# A helical minibinder for the flagellar protein FliJ

The helical surface of the bacterial flagellar protein FliJ poses a mixed chemical problem. Aromatic and aliphatic side chains lie among amides and charged groups, so a binder must cover nonpolar patches while leaving their polar neighbours with water or hydrogen-bond partners. All structures and binding effects described here were predicted by computation, and none was measured.

Target sequence: MQKFRFALQPVLQKRKMAYEQASRKLAIAQKELQTEFQRLTDLQNQNTQLQADLKYRKQHQGFKAAEWTTYVGYFQHLDQRIQSQALIIEEKEKQIEHIRQEMQKARTEYEVMIKMREKAQAEHRHQFLKEEQAFLDDLPKSNRTGIGM

Starting binder, 69 residues: EEEEEEIEEEIIEEIERIMEEIVTLVQQMVSIIQKPDPDNRRPAIKEFIRLIIKLSKLIRKLIRLIARL

Here is the predicted structure of the unmutated complex.
């Protein structure tokens, strides 16, 4: 009886590698998205600074014209930064969704190959046991002391 | 003269209200970023984008109010 060989082993390996490649792409893209989110934590620091500036101005009875110009520039810069970051995050999420679909497809195709190999292994084992029994049934019965019939 | 000062004070009060609203909104945005659900982030990202649009509208309103001073 020959050792088990899965005829489609090269296809199984190709599907495994495709799944592993898609998984690596997803992990990289998720890390990149997390980096983009971390850049937005600067908004918390700016938020705290804005609150402190507001309190200081109220305690010192108002704002000068030059100070208003500074605030306009600051808010325009903040608005541009937020809009740019939103576009980057949205584009990264679209990329991640595409990769996730690729990975799910690759996973399914790999799992099909695993199940096919499991079925082929079970068939091979069944055939092996059948041939073993036929061999044993053909042996000479030189010690036929039998338990009887 | 006295009426003009009352208008400016009303504008400044509105500016302060909008700045407080911006503080609250940024806190909401940071809260979304910190949620630990890496497998299903799409609803959180959609909410985050909605909040960014709202924030941009508030900032633009703030700039218009400052321009009136």
């Amino acid at each position: 009886m020959q050792k088990f060989r899965f005829a489609l082993q090269p296809v199984l390996q190709k599907r495994k590698m495709a799944y592993e490649q898609a998984s690596r792409k997803l992990a990289i893209a998720q890390k990149e998205l997390q980096t983009e989110f971390q850049r937005l934590t600067d908004l918390q620091n700016q938020n705290t600074q804005l609150q402190a500036d507001l309190k200081y101005r109220k305690q010192h009875q108002g704002f000068k014209a030059a100070e208003w110009t500074t605030y306009v520039g600051y808010f325009q810069h903040l608005d541009q930064r937020i809009q740019s970051q939103a576009l980057i995050i949205e584009e990264k999420e679209k990329q991640i969704e595409h990769i996730r679909q690729e990975m799910q497809k690759a996973r399914t195709e790999y799992e099909v190959m695993i199940k096919m190999r499991e079925k082929a292994q079970a068939e091979h084992r069944h055939q092996f046991l059948k041939e073993e029994q036929a061999f044993l049934d053909d042996l000479p019965k030189s010690n036929r002391t039998g338990i009887g019939m | 003269e006295e009426e003009e000062e009352e208008i400016e004070e009303e504008i400044i009060e509105e500016i302060e209200r909008i700045m407080e609203e911006i503080v609250t909104l940024v806190q909401q945005m940071v809260s979304i970023i910190q949620k630990p659900d890496p497998d299903n982030r799409r609803p959180a990202i959609k909410e985050f984008i909605r909040l960014i649009i709202k924030l941009s509208k508030l900032i633009r309103k703030l700039i218009r109010l400052i321009a009136r001073l």

A script chose the binder mutations. Each candidate was made from, and compared with, the parent, meaning the best design at that point.

## The central helical faces

Candidate 1 carried V30->S + I63->S. Binder V30 had rested against target Q44, and I63 against target F75 and Q76. Predicted affinity rose, making this the parent. The binder shifted position, with S30 hydrogen-bonding to target Q44 and T48 and S63 only grazing the surface. Serine plausibly suited the polar patch, but neither mutation was tested alone.

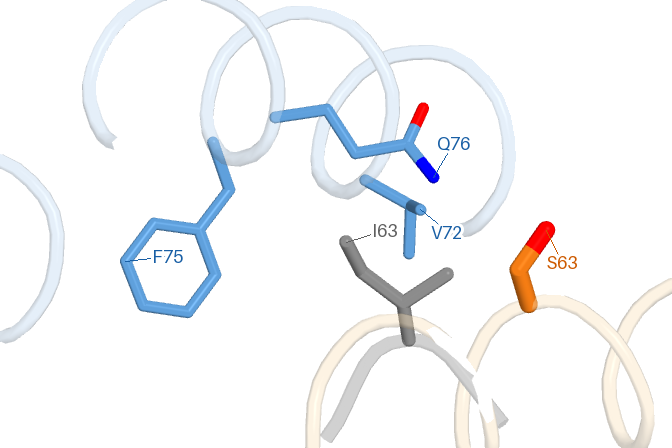
I63->S near target V72, F75 and Q76, with the old side chain gray, the new one orange and target residues blue. These views use one predicted model apiece and draw its polar contacts as dashes; some don't hold up in repeat predictions, and the text doesn't count them.

Candidate 2, V26->Y, replaced a valine that touched target N47 and Q51 and made a backbone hydrogen bond to Q44. The calculation disfavored it. The tyrosine bonded to target N47 and reached F75, but binder S30 lost its hydrogen bonds, suggesting that the ring crowded this polar patch.

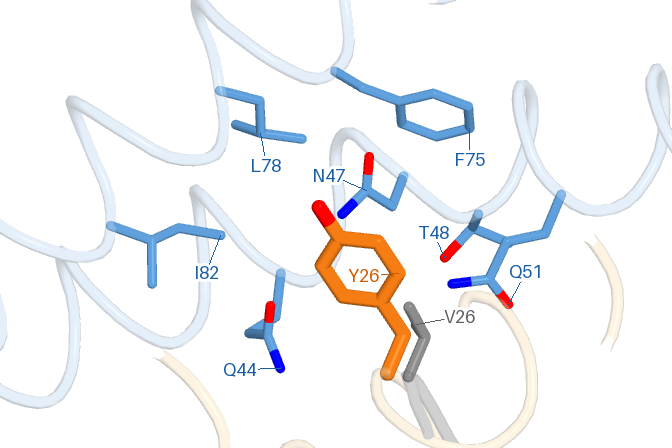
V26->Y among target Q44, N47, T48, Q51 and F75.

In candidate 3, I45->M changed a residue lying against target F37 and I89. The modelled interface improved, and the mutation was kept. Methionine retained target I89 and exchanged F37 for L40 and A86. Its flexible, unbranched chain probably fitted this nonpolar patch more closely.

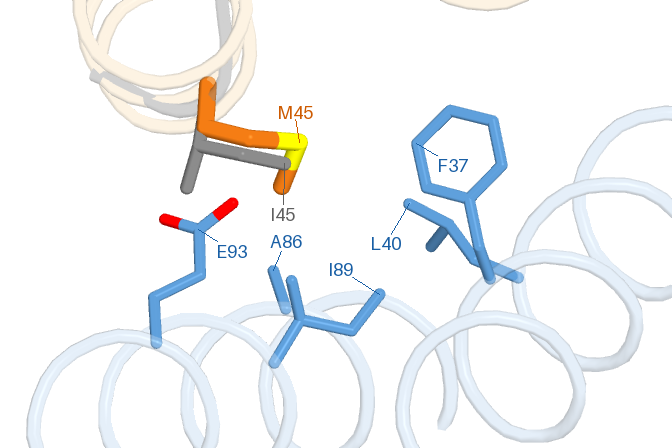
I45->M with target F37, L40, A86 and I89.

Candidate 4 combined E16->D + I59->V. Binder E16 had formed a salt bridge with target K58, while I59 contacted target F75, Q76 and D79. Predicted affinity fell. The salt bridge survived, but valine no longer reached target D79. Shortening either side chain could have loosened the fit.

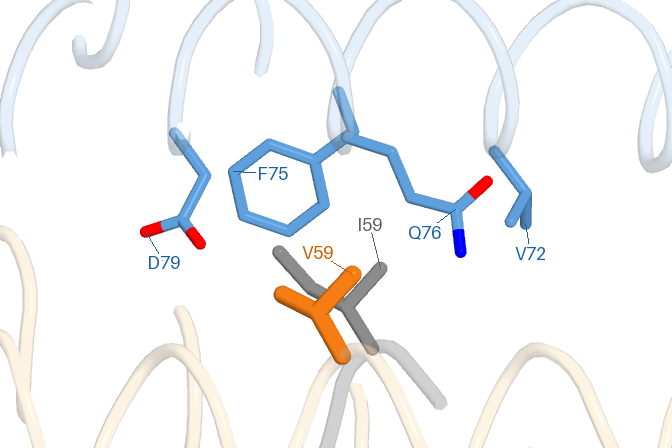
I59->V beside target V72, F75, Q76 and D79.

## The aromatic patch and the flanks

Candidate 5 introduced M19->Y + I52->L, where methionine had touched target L54 and W68, and isoleucine target I82 and Q83. Predicted binding was improved, and both were carried forward. Leucine kept the same partners. Tyrosine added contact with target Y71 and a hydrogen bond to the backbone of target Q51. Broader aromatic packing may have helped, although its effect could not be separated from the leucine's.

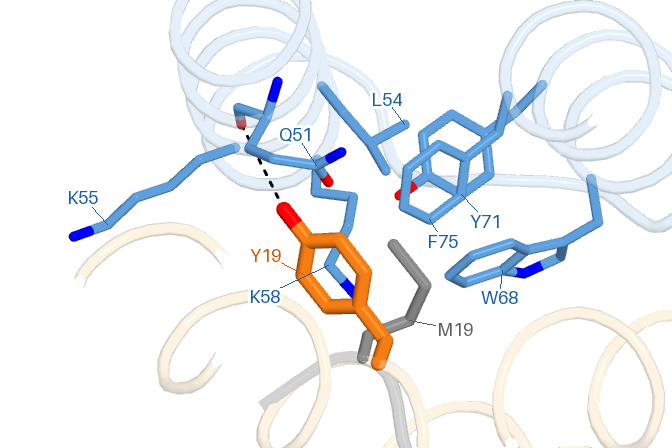
M19->Y among target Q51, L54, W68 and Y71.

Candidate 6, I22->Y + I59->T, altered two residues that touched target F75, with I59 also meeting target Q76 and D79. Predicted binding was essentially unchanged, so the parent stayed. Both new hydroxyls bonded to target D79, while position 59 lost target F75. Polar gains may have offset lost packing.

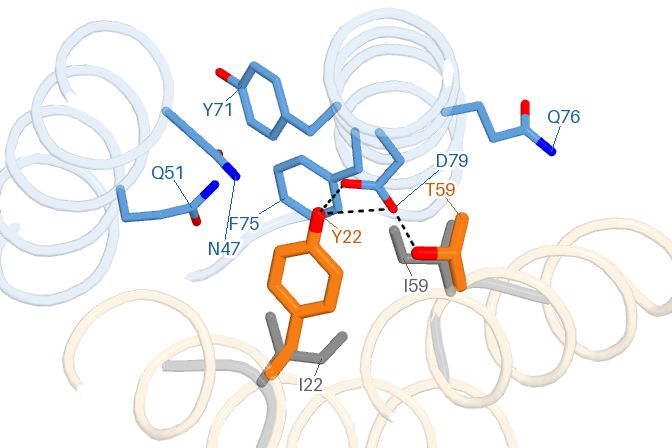
I22->Y + I59->T around target Q51, F75, Q76 and D79.

In candidate 7, I66->A trimmed a side chain resting on target W68, T69 and V72. The calculation showed no clear preference. Alanine hardly reached those residues, suggesting that this packing was dispensable or compensated elsewhere.

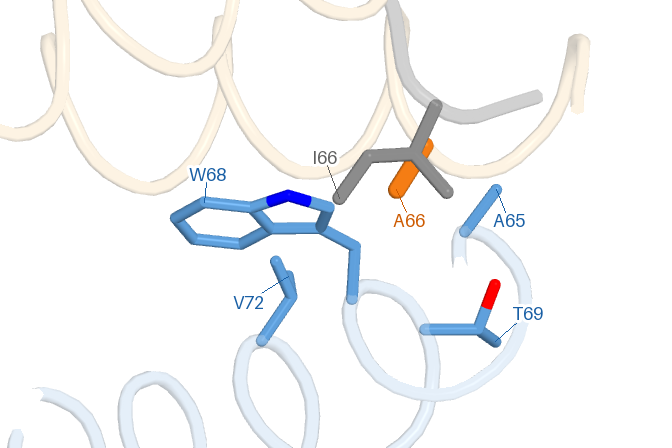
I66->A opposite target A65, W68, T69 and V72.

Candidate 8 made I12->V at a position without persistent target contact. Predicted affinity held level. Valine also lacked a stable partner, which probably explained the indifference.

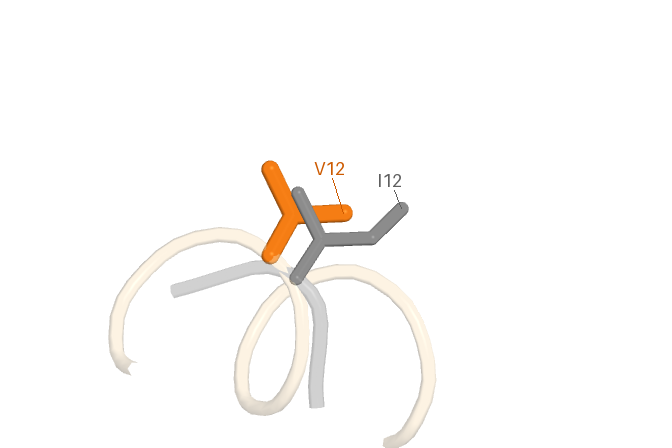
I12->V, with no target residue near enough to be drawn.

Candidate 9 paired I15->M + R41->M. Binder I15 had touched target W68, and R41 had lain against target F37 while hydrogen-bonding to target Q34. Predicted binding stayed about the same. The methionines preserved the aromatic contacts, so the lost hydrogen bond may have mattered little.

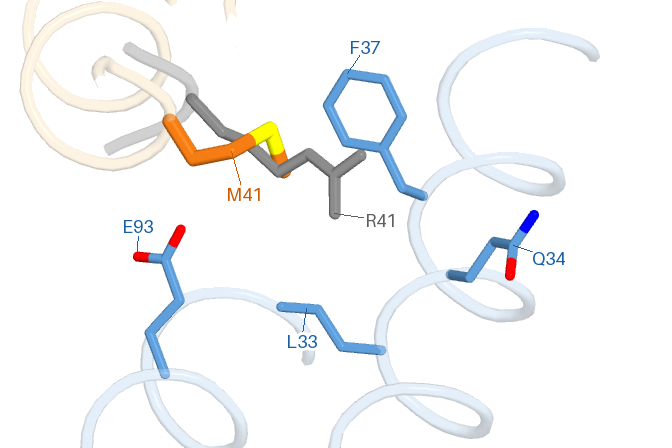
R41->M near target L33, Q34, F37 and E93.

## The amide cluster and its neighbours

Candidate 10 carried I22->Y + V26->S. Binder I22 had contacted target F75, while V26 touched target N47, T48 and Q51 and bonded through its backbone to Q44. Predicted affinity was higher, and this became the parent. Tyrosine kept target F75 and hydrogen-bonded to N47, and serine added bonds to target Q44 and Q51. Because I22->Y had brought no gain alongside I59->T, the benefit may have depended on a small polar neighbour, though serine was never tested alone.

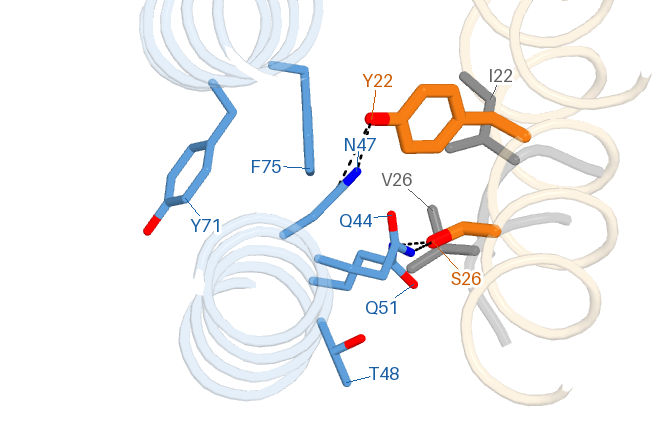
I22->Y + V26->S with target Q44, N47, Q51 and F75.

Candidate 11, Y22->N + I59->V, replaced that tyrosine, with its contacts to target N47 and F75, and an isoleucine now touching target Q76 and D79. The modelled interface deteriorated. Asparagine bonded to target Q51 instead, and valine exchanged target D79 for F75. Losing the ring may have been costly, but both candidates containing V59 were disfavored, leaving the cause unresolved.

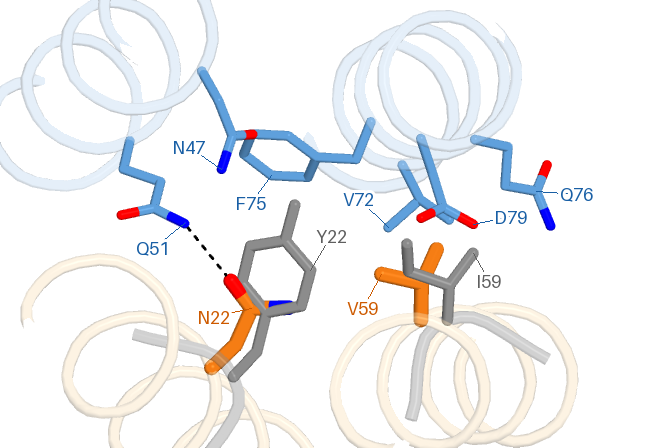
Y22->N + I59->V near target N47, Q51, F75 and D79.

Candidate 12 tested I15->M alone, at a contact with target W68. Predicted affinity was similar to the parent's. Methionine met the same ring, which apparently accepted either nonpolar shape.

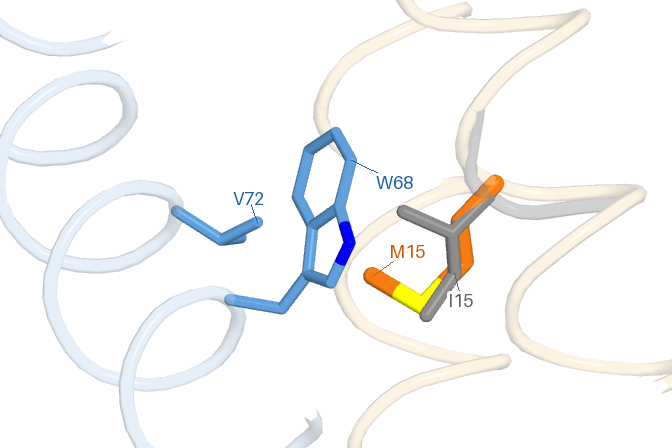
I15->M beside target W68 and V72.

## The helix ends and the acidic edge

In candidate 13, I49->R placed a charge where isoleucine had touched target A86 and E90. Predicted binding was effectively unaltered. Arginine traded those contacts for a salt bridge with target E93, perhaps an even exchange, since water weakens exposed ion pairs.

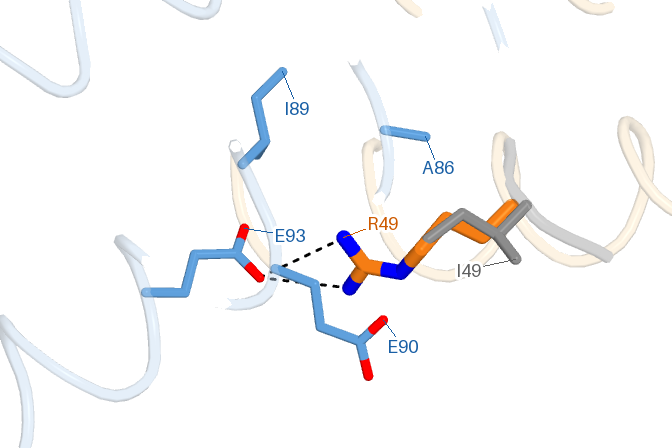
I49->R with target A86, I89, E90 and E93.

Candidate 14 combined Q34->S + R41->L. Binder Q34 had only brushed target N45, whereas R41 engaged target Q34 and F37. The calculation neither favored nor disfavored the pair. Serine found no lasting partner, and leucine lay against target L33 and F37, possibly substituting packing for the hydrogen bond.

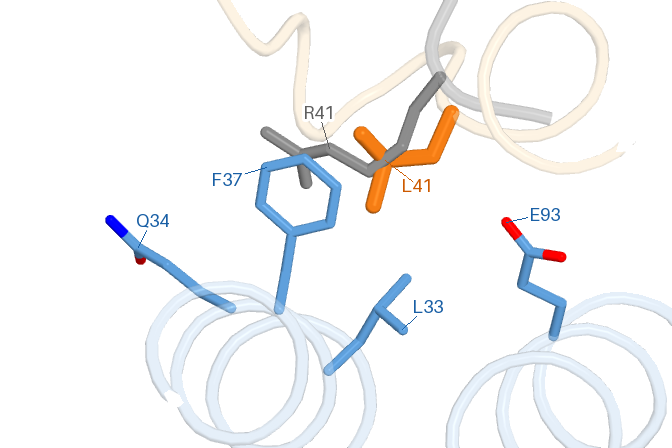
R41->L near target L33, Q34 and F37.

Candidate 15, I33->L, moved the branch point of a side chain touching target F37, T41 and Q44. The modelled interface was comparable. Leucine settled against target L40 and Q44, presumably covering a similar amount of surface.

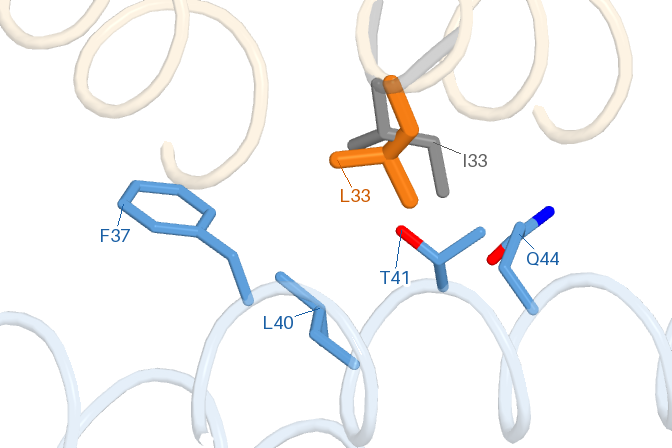
I33->L among target F37, L40, T41 and Q44.

Candidate 16 introduced S30->H + R41->I. Serine had hydrogen-bonded to target Q44 and T48, and arginine had met target Q34 and F37. Predicted affinity showed no clear change. Histidine leaned on target Q44 and bonded to N45, while isoleucine touched target L33 and F37. Position 30 thus seemed to allow more than one polar arrangement.

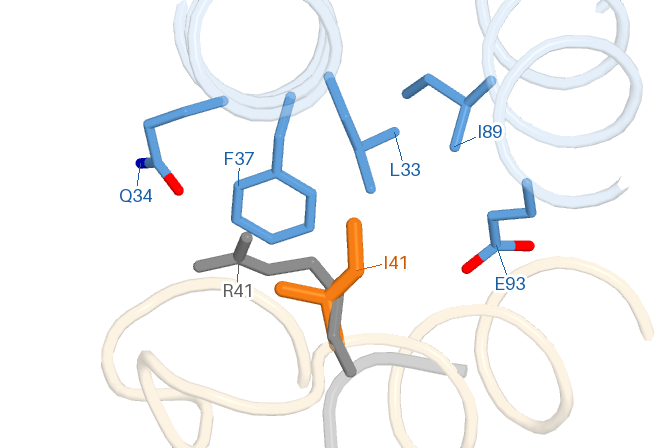
R41->I with target L33, Q34, F37 and I89.

In candidate 17, I15->A + R42->K changed a contact with target W68 and a marginal approach to target E93, respectively. Predicted binding remained level. Alanine still touched the ring, and lysine stayed on the fringe, suggesting that neither position depended on its original side chain.

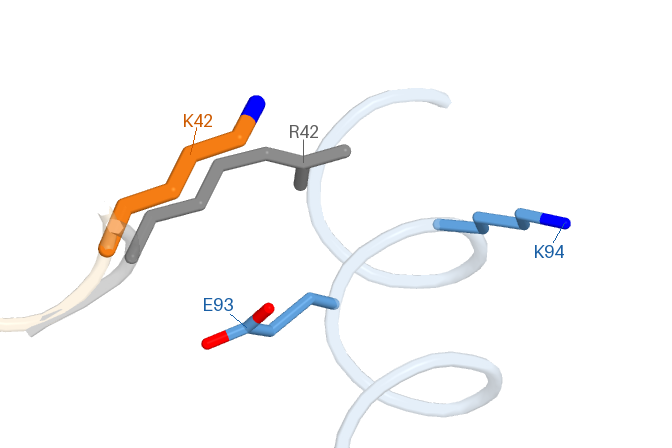
R42->K near target E93 and K94.

Candidate 18 carried I49->R + S56->N. Isoleucine had contacted target A86 and E90, and serine had hydrogen-bonded to target D79 and Q83. The calculation placed it alongside the parent. Arginine touched target E90 and again paired with E93, while asparagine kept only the bond to target Q83. Gains and losses may have cancelled.

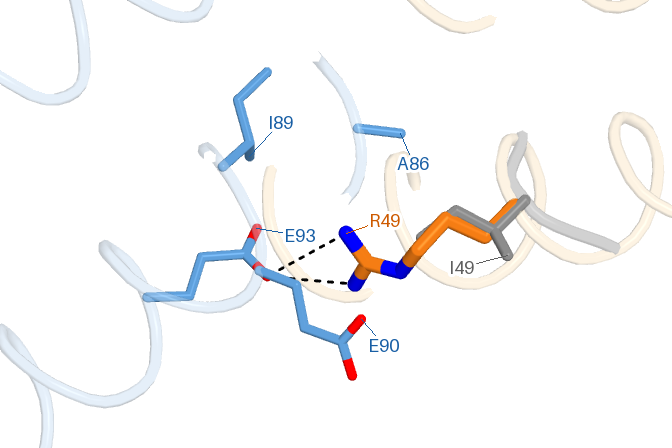
I49->R opposite target A86, I89, E90 and E93.

Candidate 19, Y19->F + S56->R, altered the ring lying against target L54, W68 and F75 and the serine bonded to target D79 and Q83. Predicted affinity was about the same. Phenylalanine kept the ring's partners, suggesting that the hydroxyl was dispensable in this parent. Arginine stretched along target D79, Q80 and Q83, retaining a hydrogen bond to the last.

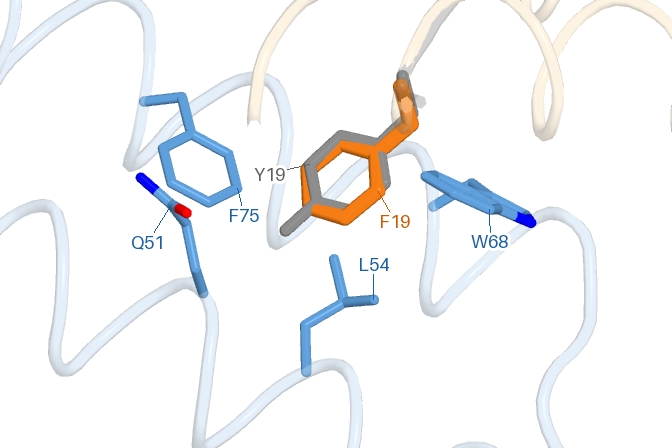
Y19->F among target Q51, L54, W68 and F75.

## The whole interface

Candidate 10 was the best design overall, with far higher predicted affinity than the starting binder and a confidently modelled interface. It had accumulated M19->Y + I22->Y + V26->S + V30->S + I45->M + I52->L + I63->S.

Final sequence: EEEEEEIEEEIIEEIERIYEEYVTLSQQMSSIIQKPDPDNRRPAMKEFIRLLIKLSKLIRKLSRLIARL

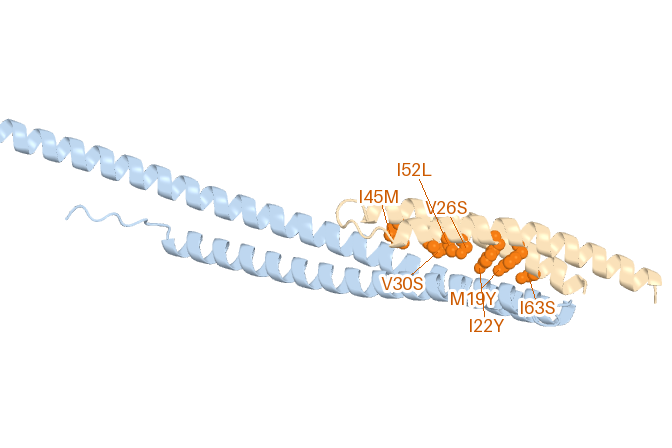
The final complex, with the target pale blue, the binder pale orange and side chains that differ from the start as orange spheres.

The predictions favored a binder whose chemistry followed that of the target surface. Aromatic residues at binder positions 19 and 22 covered target L54, W68 and F75, and small hydroxyl side chains at 26 and 30 engaged target Q44, T48 and Q51. Methionine at 45, the only gain isolated to a single mutation, met target L40, A86 and I89, with binder F48 and L52 extending the nonpolar contact to target I82.

The calculation disfavored tyrosine at binder position 26, and valine at 59 combined with either aspartate at 16 or asparagine at 22. That pattern argued for keeping position 26 small and retaining binder E16, Y22 and I59. The substitutions tried at 12, 15, 33, 41, 49 and 66 were tolerated, but neither extra nonpolar contact at 41 nor a salt bridge from 49 raised predicted affinity.